Mutating an antibody Fv against HPr

The target is the phosphocarrier protein HPr from Eubacteriales: MVKQEIVVNNQSGLHARPANEFVKMAAHYPCKVTLAKGSKNYNGKSIVSVLSACVKCGSSIEIVCDGEQEEEALRDLVQAVKSGLGE

The starting Fv, with its heavy (HC) and light (LC) chains each numbered sequentially: VH: QVQLQQSGAELVKPGASVKLSCTPSGFTSSNPNIQWVKQRPEQGLEWIGRILISVSFAKYDPKFQGKATITADTSSNTAYLQLSSLTSEDTAVYYCASIKYINKGGPTIVYWGQGTTVTVSS VL: DIEMTQSPSSLGVSVGEKVTMSCKSSQNLLVSSTQKNLLAWYQQKPGQSPKLLIYWASTRESGVPDRFTGTGSGTDFTLTISSVKAEDLAVYYCQQYYLSPLTFGAGTKLELK

The predicted pose of the binder on its target:
Amino acid sequence: MVKQEIVVNNQSGLHARPANEFVKMAAHYPCKVTLAKGSKNYNGKSIVSVLSACVKCGSSIEIVCDGEQEEEALRDLVQAVKSGLGE
Amino acid sequence: QVQLQQSGAELVKPGASVKLSCTPSGFTSSNPNIQWVKQRPEQGLEWIGRILISVSFAKYDPKFQGKATITADTSSNTAYLQLSSLTSEDTAVYYCASIKYINKGGPTIVYWGQGTTVTVSS
Amino acid sequence: DIEMTQSPSSLGVSVGEKVTMSCKSSQNLLVSSTQKNLLAWYQQKPGQSPKLLIYWASTRESGVPDRFTGTGSGTDFTLTISSVKAEDLAVYYCQQYYLSPLTFGAGTKLELK
């Protein structure tokens, strides 16, 4: 299991198109992808779960990857969030 | 039946650029992960990079940064490899390859295209 | 980058012989949470595209004869062909898929005597 805390800085946060981009990207990896926000965990491969996390611009989240290719997945997902998820 | 159809052979001059294509067919998934691999004559396999077509997210081996540009057309699930500033060292067969989840296991290269021969000569 | 070192570079063998070839990685390829080694073996026959033989270091891909056996863990891996057939003339590559950039060994060429 590997994890990294990150601040989401794109204008929409993880809503609409950026949320869909995150979920589509996470689906490429065999490991479990979890978003942690506050005391709750969200399935990073479920658009409904990601949207329910209500991650706004400026929010701090933790991306958790557990399983096969966990390090590759974490590096790629962190880079995608830092790059603004297409915003 | 899964296939990766690659574009035809290229004969090009030094300094030129070339753009190769790879079109998957027969996939049950709409999320192909396309790898590009170089093989010089009688040499080994070199990974150039890959693209996650659904999100147009490409990664490269650092030694191909500036040489290779990997792009995709998401509507046709076609991946492209552009090679710039060609030299004799770019003479090789270029394969595209696709990853498949094996029993929910890790992505490994399972499907290979037929290869595209690029010959750089004056 | 994870370096993959294969040995020997070539082997001369007779039909029916047992063959082993070695692959070493510069980093551990074992994912502790799954106990899977992210190592693959490929066969490339002259004039053909590579073909996947083994993944997870020891699991045969569908349709691969059981004379091909992958063993090892962590950084040291072995491909064994228990009784070589003429159709096994090829170059064999190991490849790690633990992290990008994905890297291949230089190959072991299997030749008949």

Every structure here is a prediction, and every verdict on binding is computed from those structures rather than measured.

The first step is HC P32I, at a CDR-H1 proline that only grazes target H28. Our calculations indicate that it favors complex formation, and it becomes the baseline. The isoleucine is just as peripheral, but HC N31 now lies against target A27 and hydrogen-bonds to its backbone, while HC S54 loses a backbone bond to target K24. Removing the proline probably lets the loop settle differently.

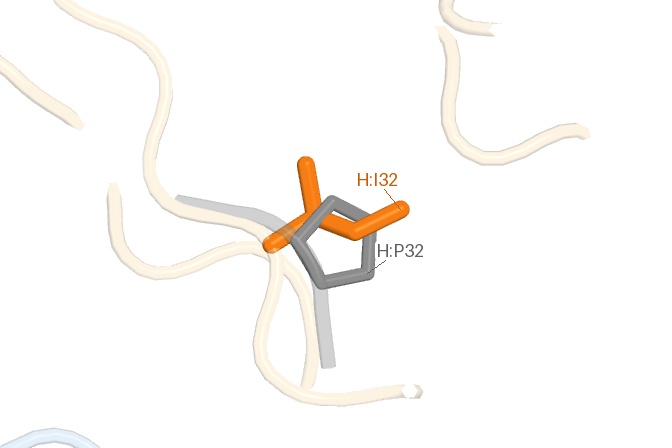
HC P32I, with the old side chain gray and the new one orange; target residues, blue elsewhere, are too distant to be drawn. Here and below, any dashes link polar atoms that lie close in one sampled model; the text counts only contacts that most of the models share.

Next come HC G105D and LC L38V. The glycine skims target P30 and E68, and the leucine rests on E68. In simulations, this variant is predicted to bind far less favorably than the baseline. It finds no reliable placement, so I can only suspect the extra acid near E68 or the shortened leucine.

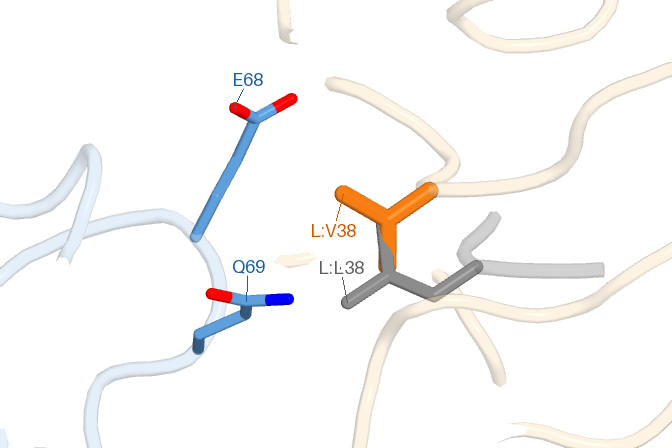
LC L38V with target E68 and Q69.

HC L52V is then combined with LC T34A, Y97R and S100G. The old residues respectively cover target M25, H28 and Y29, touch G67, brush E68 and Q69, and hydrogen-bond to E72. This binder is predicted to underperform the baseline. LC R97 gains a backbone bond to target Q69, but the valine reaches only H28, and the glycine has no hydroxyl for E72. Either loss could contribute.

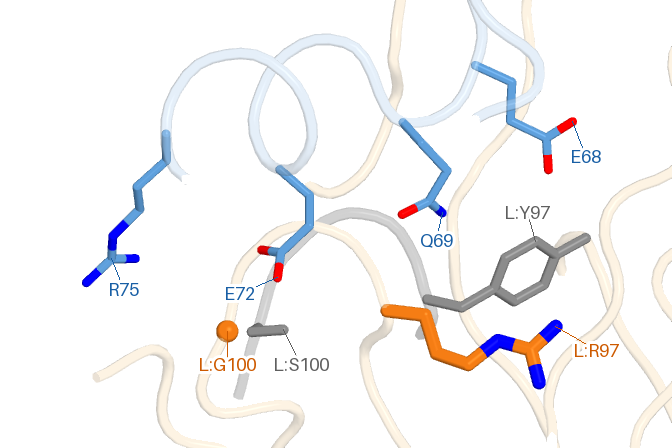
LC S100G and Y97R with target E68, Q69, E72 and R75.

The following step makes HC N31I, S54R and N103Y with LC S33Y. HC N31 and S54 hydrogen-bond to target A27 and H28, HC N103 has no lasting contact, and LC S33 sits at the fringe of target D66, G67 and E70. The calculations strongly disfavor this complex. With no trustworthy pose, crowding by the larger side chains is only a guess.

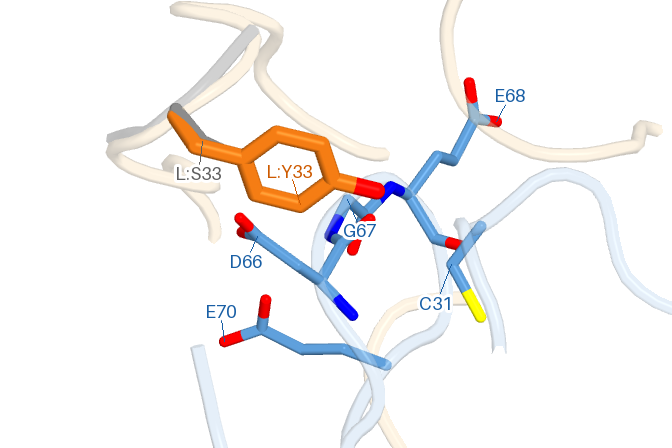
LC S33Y, overlaid on the earlier design's pose, near target D66, G67, E68 and E70.

HC L52I changes only the branching of the CDR-H2 leucine that covers target M25, H28 and Y29. The modelled variant binds less favorably than the baseline. Isoleucine keeps only H28, and HC R50 loses its salt bridge to target E72. Shape seems to matter here as well as hydrophobicity.

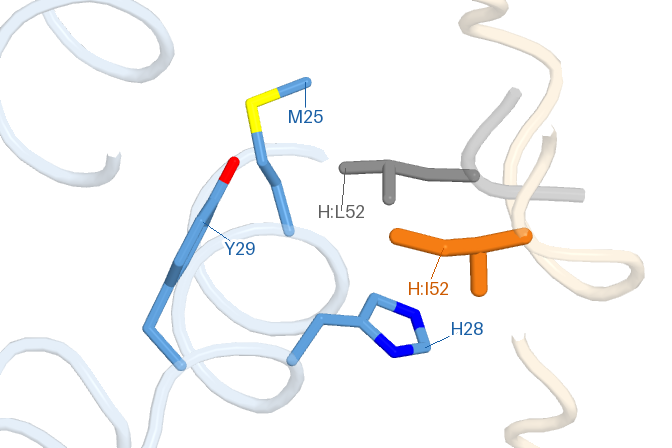
HC L52I with target M25, H28 and Y29.

HC L52D puts an acid against the same three target residues. Assessed by prediction, it falls far short of the baseline. Again only H28 is retained, and the hydrogen bonds from HC N31 and S54 disappear. A carboxylate probably pays dearly for shedding water against this largely nonpolar patch.

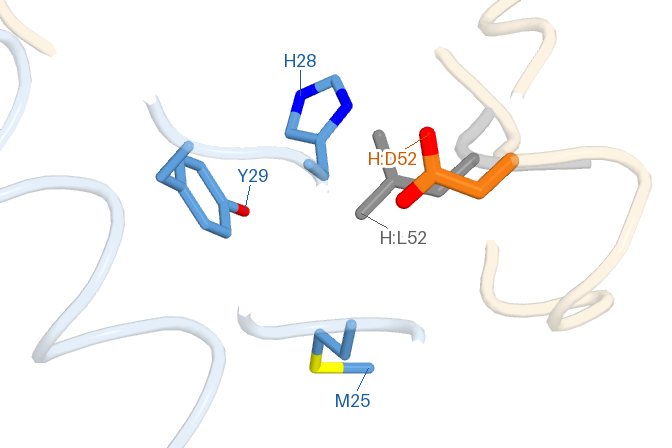
HC L52D with target M25, H28 and Y29.

HC S54V removes the hydroxyl that hydrogen-bonds to target H28. Our calculations find it roughly neutral, and the serine stays. Valine leans on target K24 instead, so the new packing may offset the lost bond.

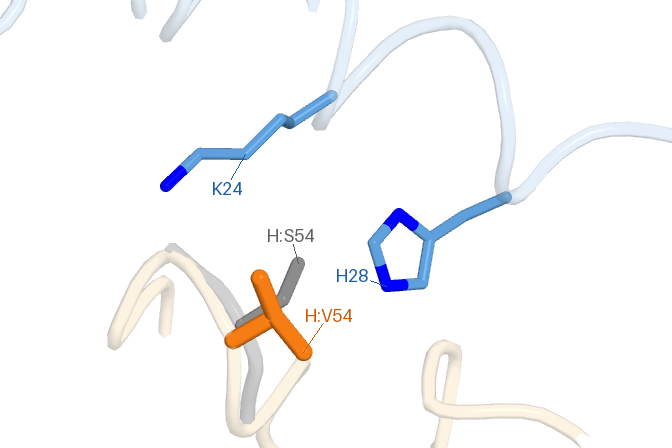
HC S54V with target K24 and H28.

HC N31R comes together with LC Y98R. The asparagine touches target A27 and H28, bonding to the A27 backbone, and the tyrosine lies against target E71. In simulations, this variant is predicted to bind more favorably, and it becomes the baseline. HC R31 preserves the asparagine's contacts, while LC R98 forms a salt bridge with E71. Positive charge plausibly suits this acidic surface, though neither mutation can take the credit alone.

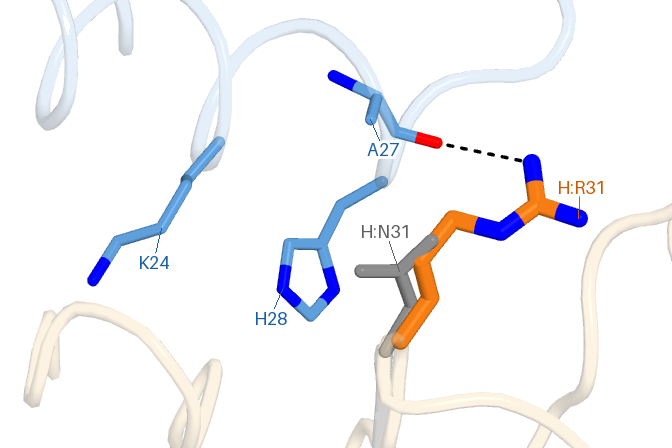
HC N31R with target K24, A27 and H28.

HC P107I replaces a CDR-H3 proline that has no persistent target contact in this baseline. The binder is predicted to outperform it, and the mutation is kept. Isoleucine nestles against target P30 and Q69 and makes a backbone hydrogen bond to E68, as HC G106 loses its own. The added packing likely helps, as may the backbone NH that proline lacks.

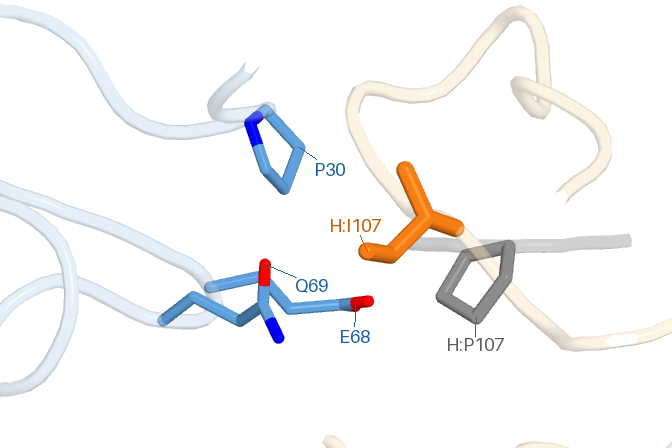
HC P107I with target P30, E68 and Q69.

HC L52N and I107F then alter the leucine on target H28 and Y29 and the isoleucine on P30, Q69 and E68. The calculations indicate that complex formation is heavily disfavored. No dependable pose emerges to show whether the polar amide, the bulky ring or both are responsible.

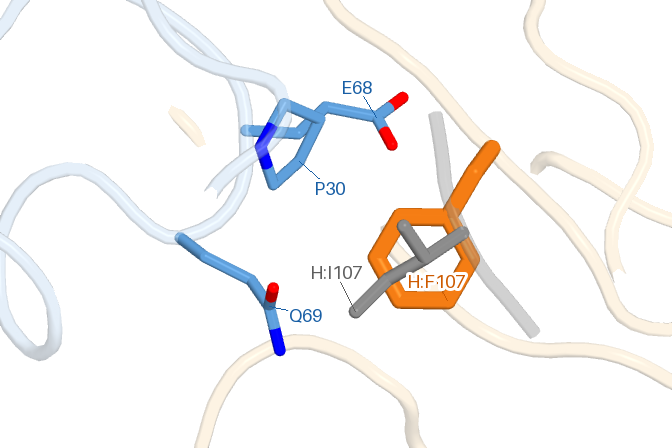
HC I107F with target P30, E68 and Q69.

The next step joins HC S29N and S54D with LC Y97T and R98Y. HC S29 makes no regular contact, HC S54 bonds to target H28, LC Y97 grazes E68 and Q69, and LC R98 pairs with E71. The simulated variant is expected to bind more favorably, and all four mutations enter the baseline. HC D54 keeps the H28 bond, while in CDR-L1, LC V31 meets target G67 and E68 and LC S33 bonds to D66. That closer fit may explain the gain. The E71 salt bridge is gone, so it appears dispensable.

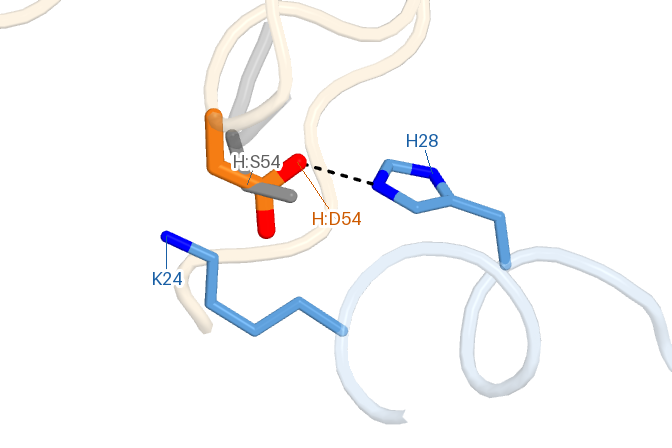
HC S54D with target K24 and H28.

HC R31I replaces the arginine that lies on target A27 and bonds to its backbone. This binder is expected to underperform the baseline. Isoleucine touches A27 and H28 but loses the bond, and HC Y101 and I107 lose theirs to target H28 and E68. A side-chain donor at this position probably helps seat the heavy chain.

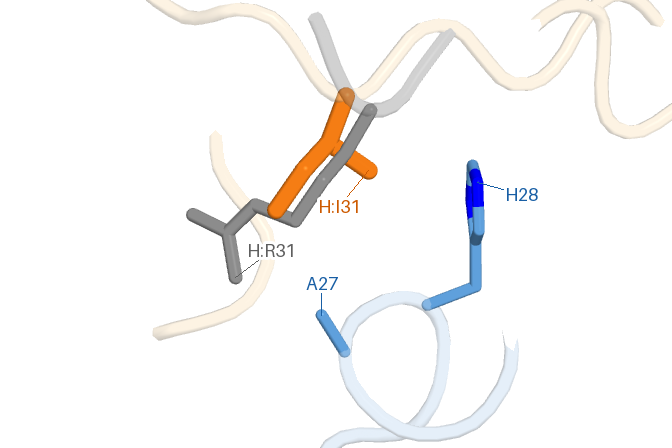
HC R31I with target A27 and H28.

HC Y101F trims a tyrosine that rests on target H28 and bonds to its backbone. Our calculations show little effect on complex formation, and the baseline stands. Phenylalanine keeps the packing without the bond, suggesting that the hydroxyl adds little.

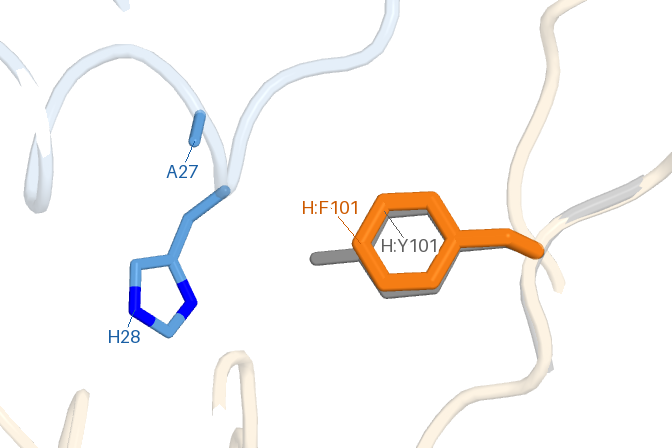
HC Y101F with target A27 and H28.

HC F57V and K59P are tried with LC W56F and S100G. HC F57 covers target M25, D76 and Q79, HC K59 forms salt bridges with E72 and D76, and LC W56 and S100 hydrogen-bond to E68 and E72 respectively. In simulations, the variant is predicted to bind much less favorably. The valine touches target M25 and A80, but both lysine bridges and the tryptophan and serine side-chain bonds vanish. Stripping so many partners from the target's acids is the likely cost.

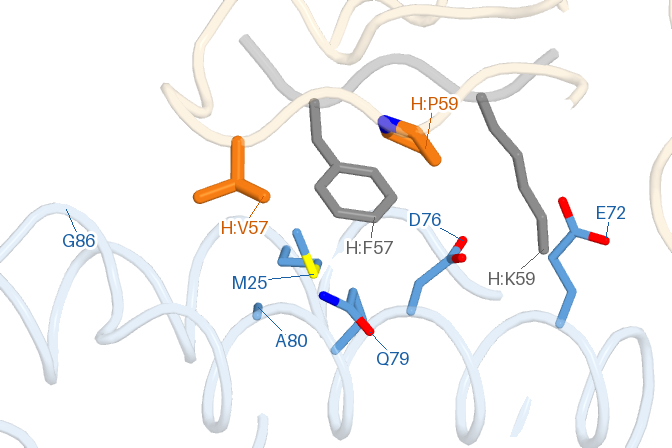
HC F57V and K59P with target M25, E72, D76, Q79 and A80.

HC R31N and LC S33D change the hydrogen-bond partners of target A27 and D66 respectively. The prediction puts this binder below the baseline. The asparagine touches only target H28, and the aspartate sits close to target D66 and E70. Repulsion there is plausible, but cannot be separated from the lost A27 bond.

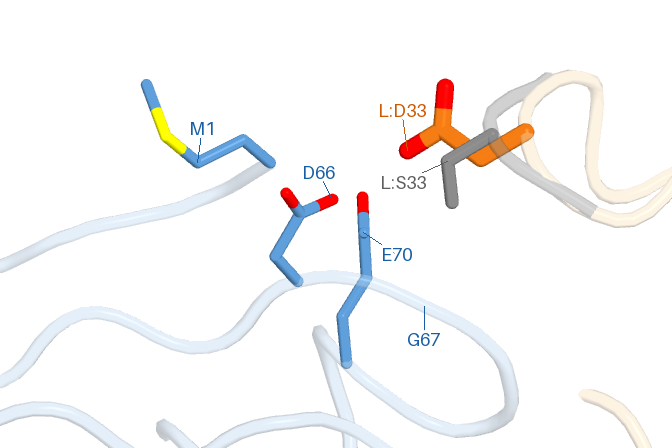
LC S33D near target D66, G67 and E70.

HC G105F adds a ring to the glycine at the edge of target P30 and E68. The calculations indicate that it disfavors complex formation. Phenylalanine gains no real purchase, and HC Y101 stops packing against target H28. The contacts explain little, though the loop may need glycine's flexibility.

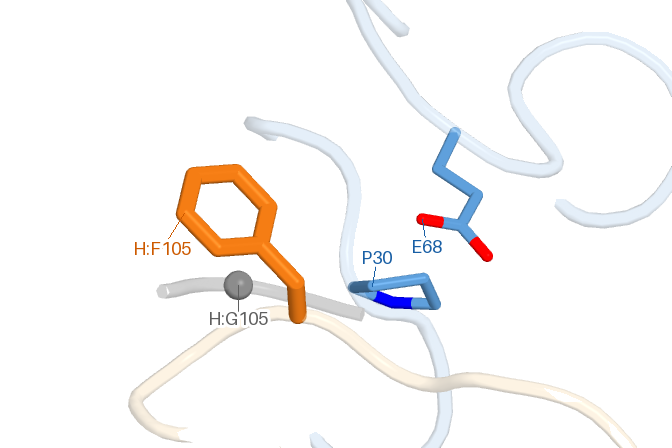
HC G105F with target P30 and E68.

HC V55F, K59T and G106D are combined with LC L38W. The valine sits on target K24 and M25, the lysine bridges to E72 and D76, the glycine skirts P30 and E68, and the leucine contacts E68. Modelled binding is far less favorable than the baseline's. The pose is too uncertain to read, but added bulk and a shift toward negative charge are both suspects.

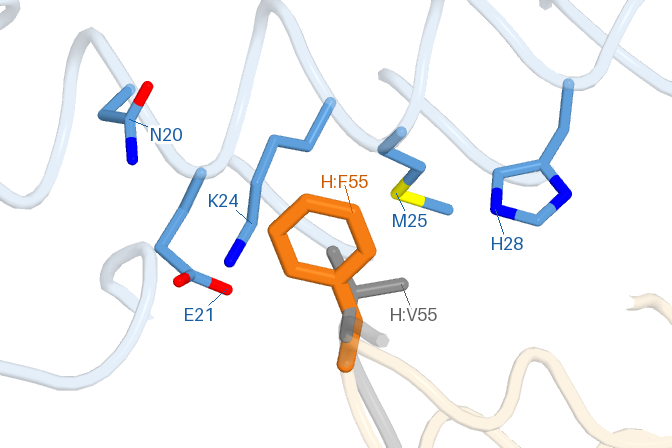
HC V55F, overlaid on the earlier design's pose, near target E21, K24, M25 and H28.

HC L52N is tested alone, at a leucine now touching just target H28. The binder is predicted to underperform by a wide margin. Asparagine still meets H28, though HC I107 loses its bond to target E68. Those small changes hardly explain the drop, but as with aspartate, a polar group seems poorly tolerated here.

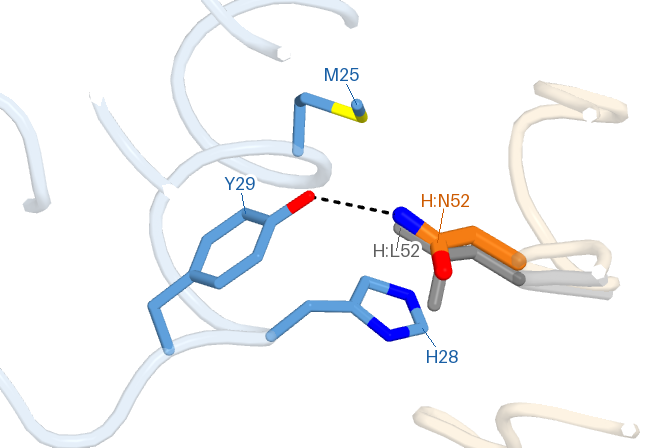
HC L52N with target M25, H28 and Y29.

The best design carries HC S29N, N31R, P32I, S54D and P107I with LC Y97T. It has a confidently modelled interface and is predicted to bind far better than the start: VH: QVQLQQSGAELVKPGASVKLSCTPSGFTNSRINIQWVKQRPEQGLEWIGRILIDVSFAKYDPKFQGKATITADTSSNTAYLQLSSLTSEDTAVYYCASIKYINKGGITIVYWGQGTTVTVSS VL: DIEMTQSPSSLGVSVGEKVTMSCKSSQNLLVSSTQKNLLAWYQQKPGQSPKLLIYWASTRESGVPDRFTGTGSGTDFTLTISSVKAEDLAVYYCQQTYLSPLTFGAGTKLELK

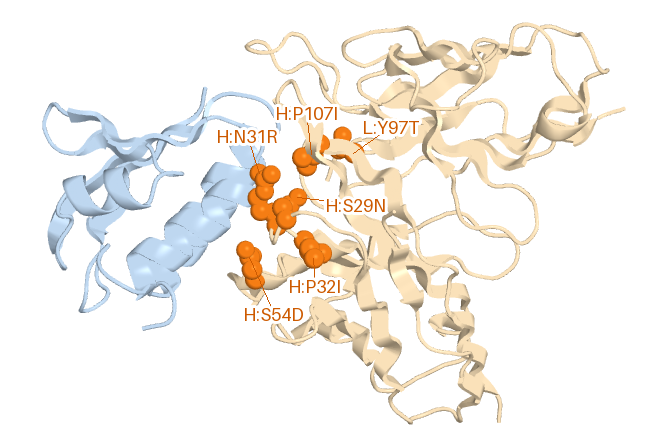
The final complex, with HPr pale blue, the Fv pale orange and side chains that differ from the start as orange spheres.

Against HPr, the predictions favor a close fit around target M25, A27, H28 and P30. HC 52 wants leucine, since even isoleucine costs something and aspartate or asparagine costs much more. HC 31 prefers arginine, which can bond to the A27 backbone, over isoleucine. Isoleucine beats proline at HC 32 and 107, and HC V55 and F57 cover M25 throughout the retained designs. HC 54 is more forgiving, and HC 101 accepts tyrosine or phenylalanine.

On the target's acidic side, the favored models pair HC R50 and K59 with E72 and D76, and use LC S33, W56 and S100 to hydrogen-bond to D66, E68 and E72, with LC L38 and L99 supplying packing. The evidence here is softer, because these residues were changed only in groups or not at all. The predictions favor keeping those partners, avoiding a bulky ring at HC 105, and probably keeping new acids away from target D66, E68 and E70.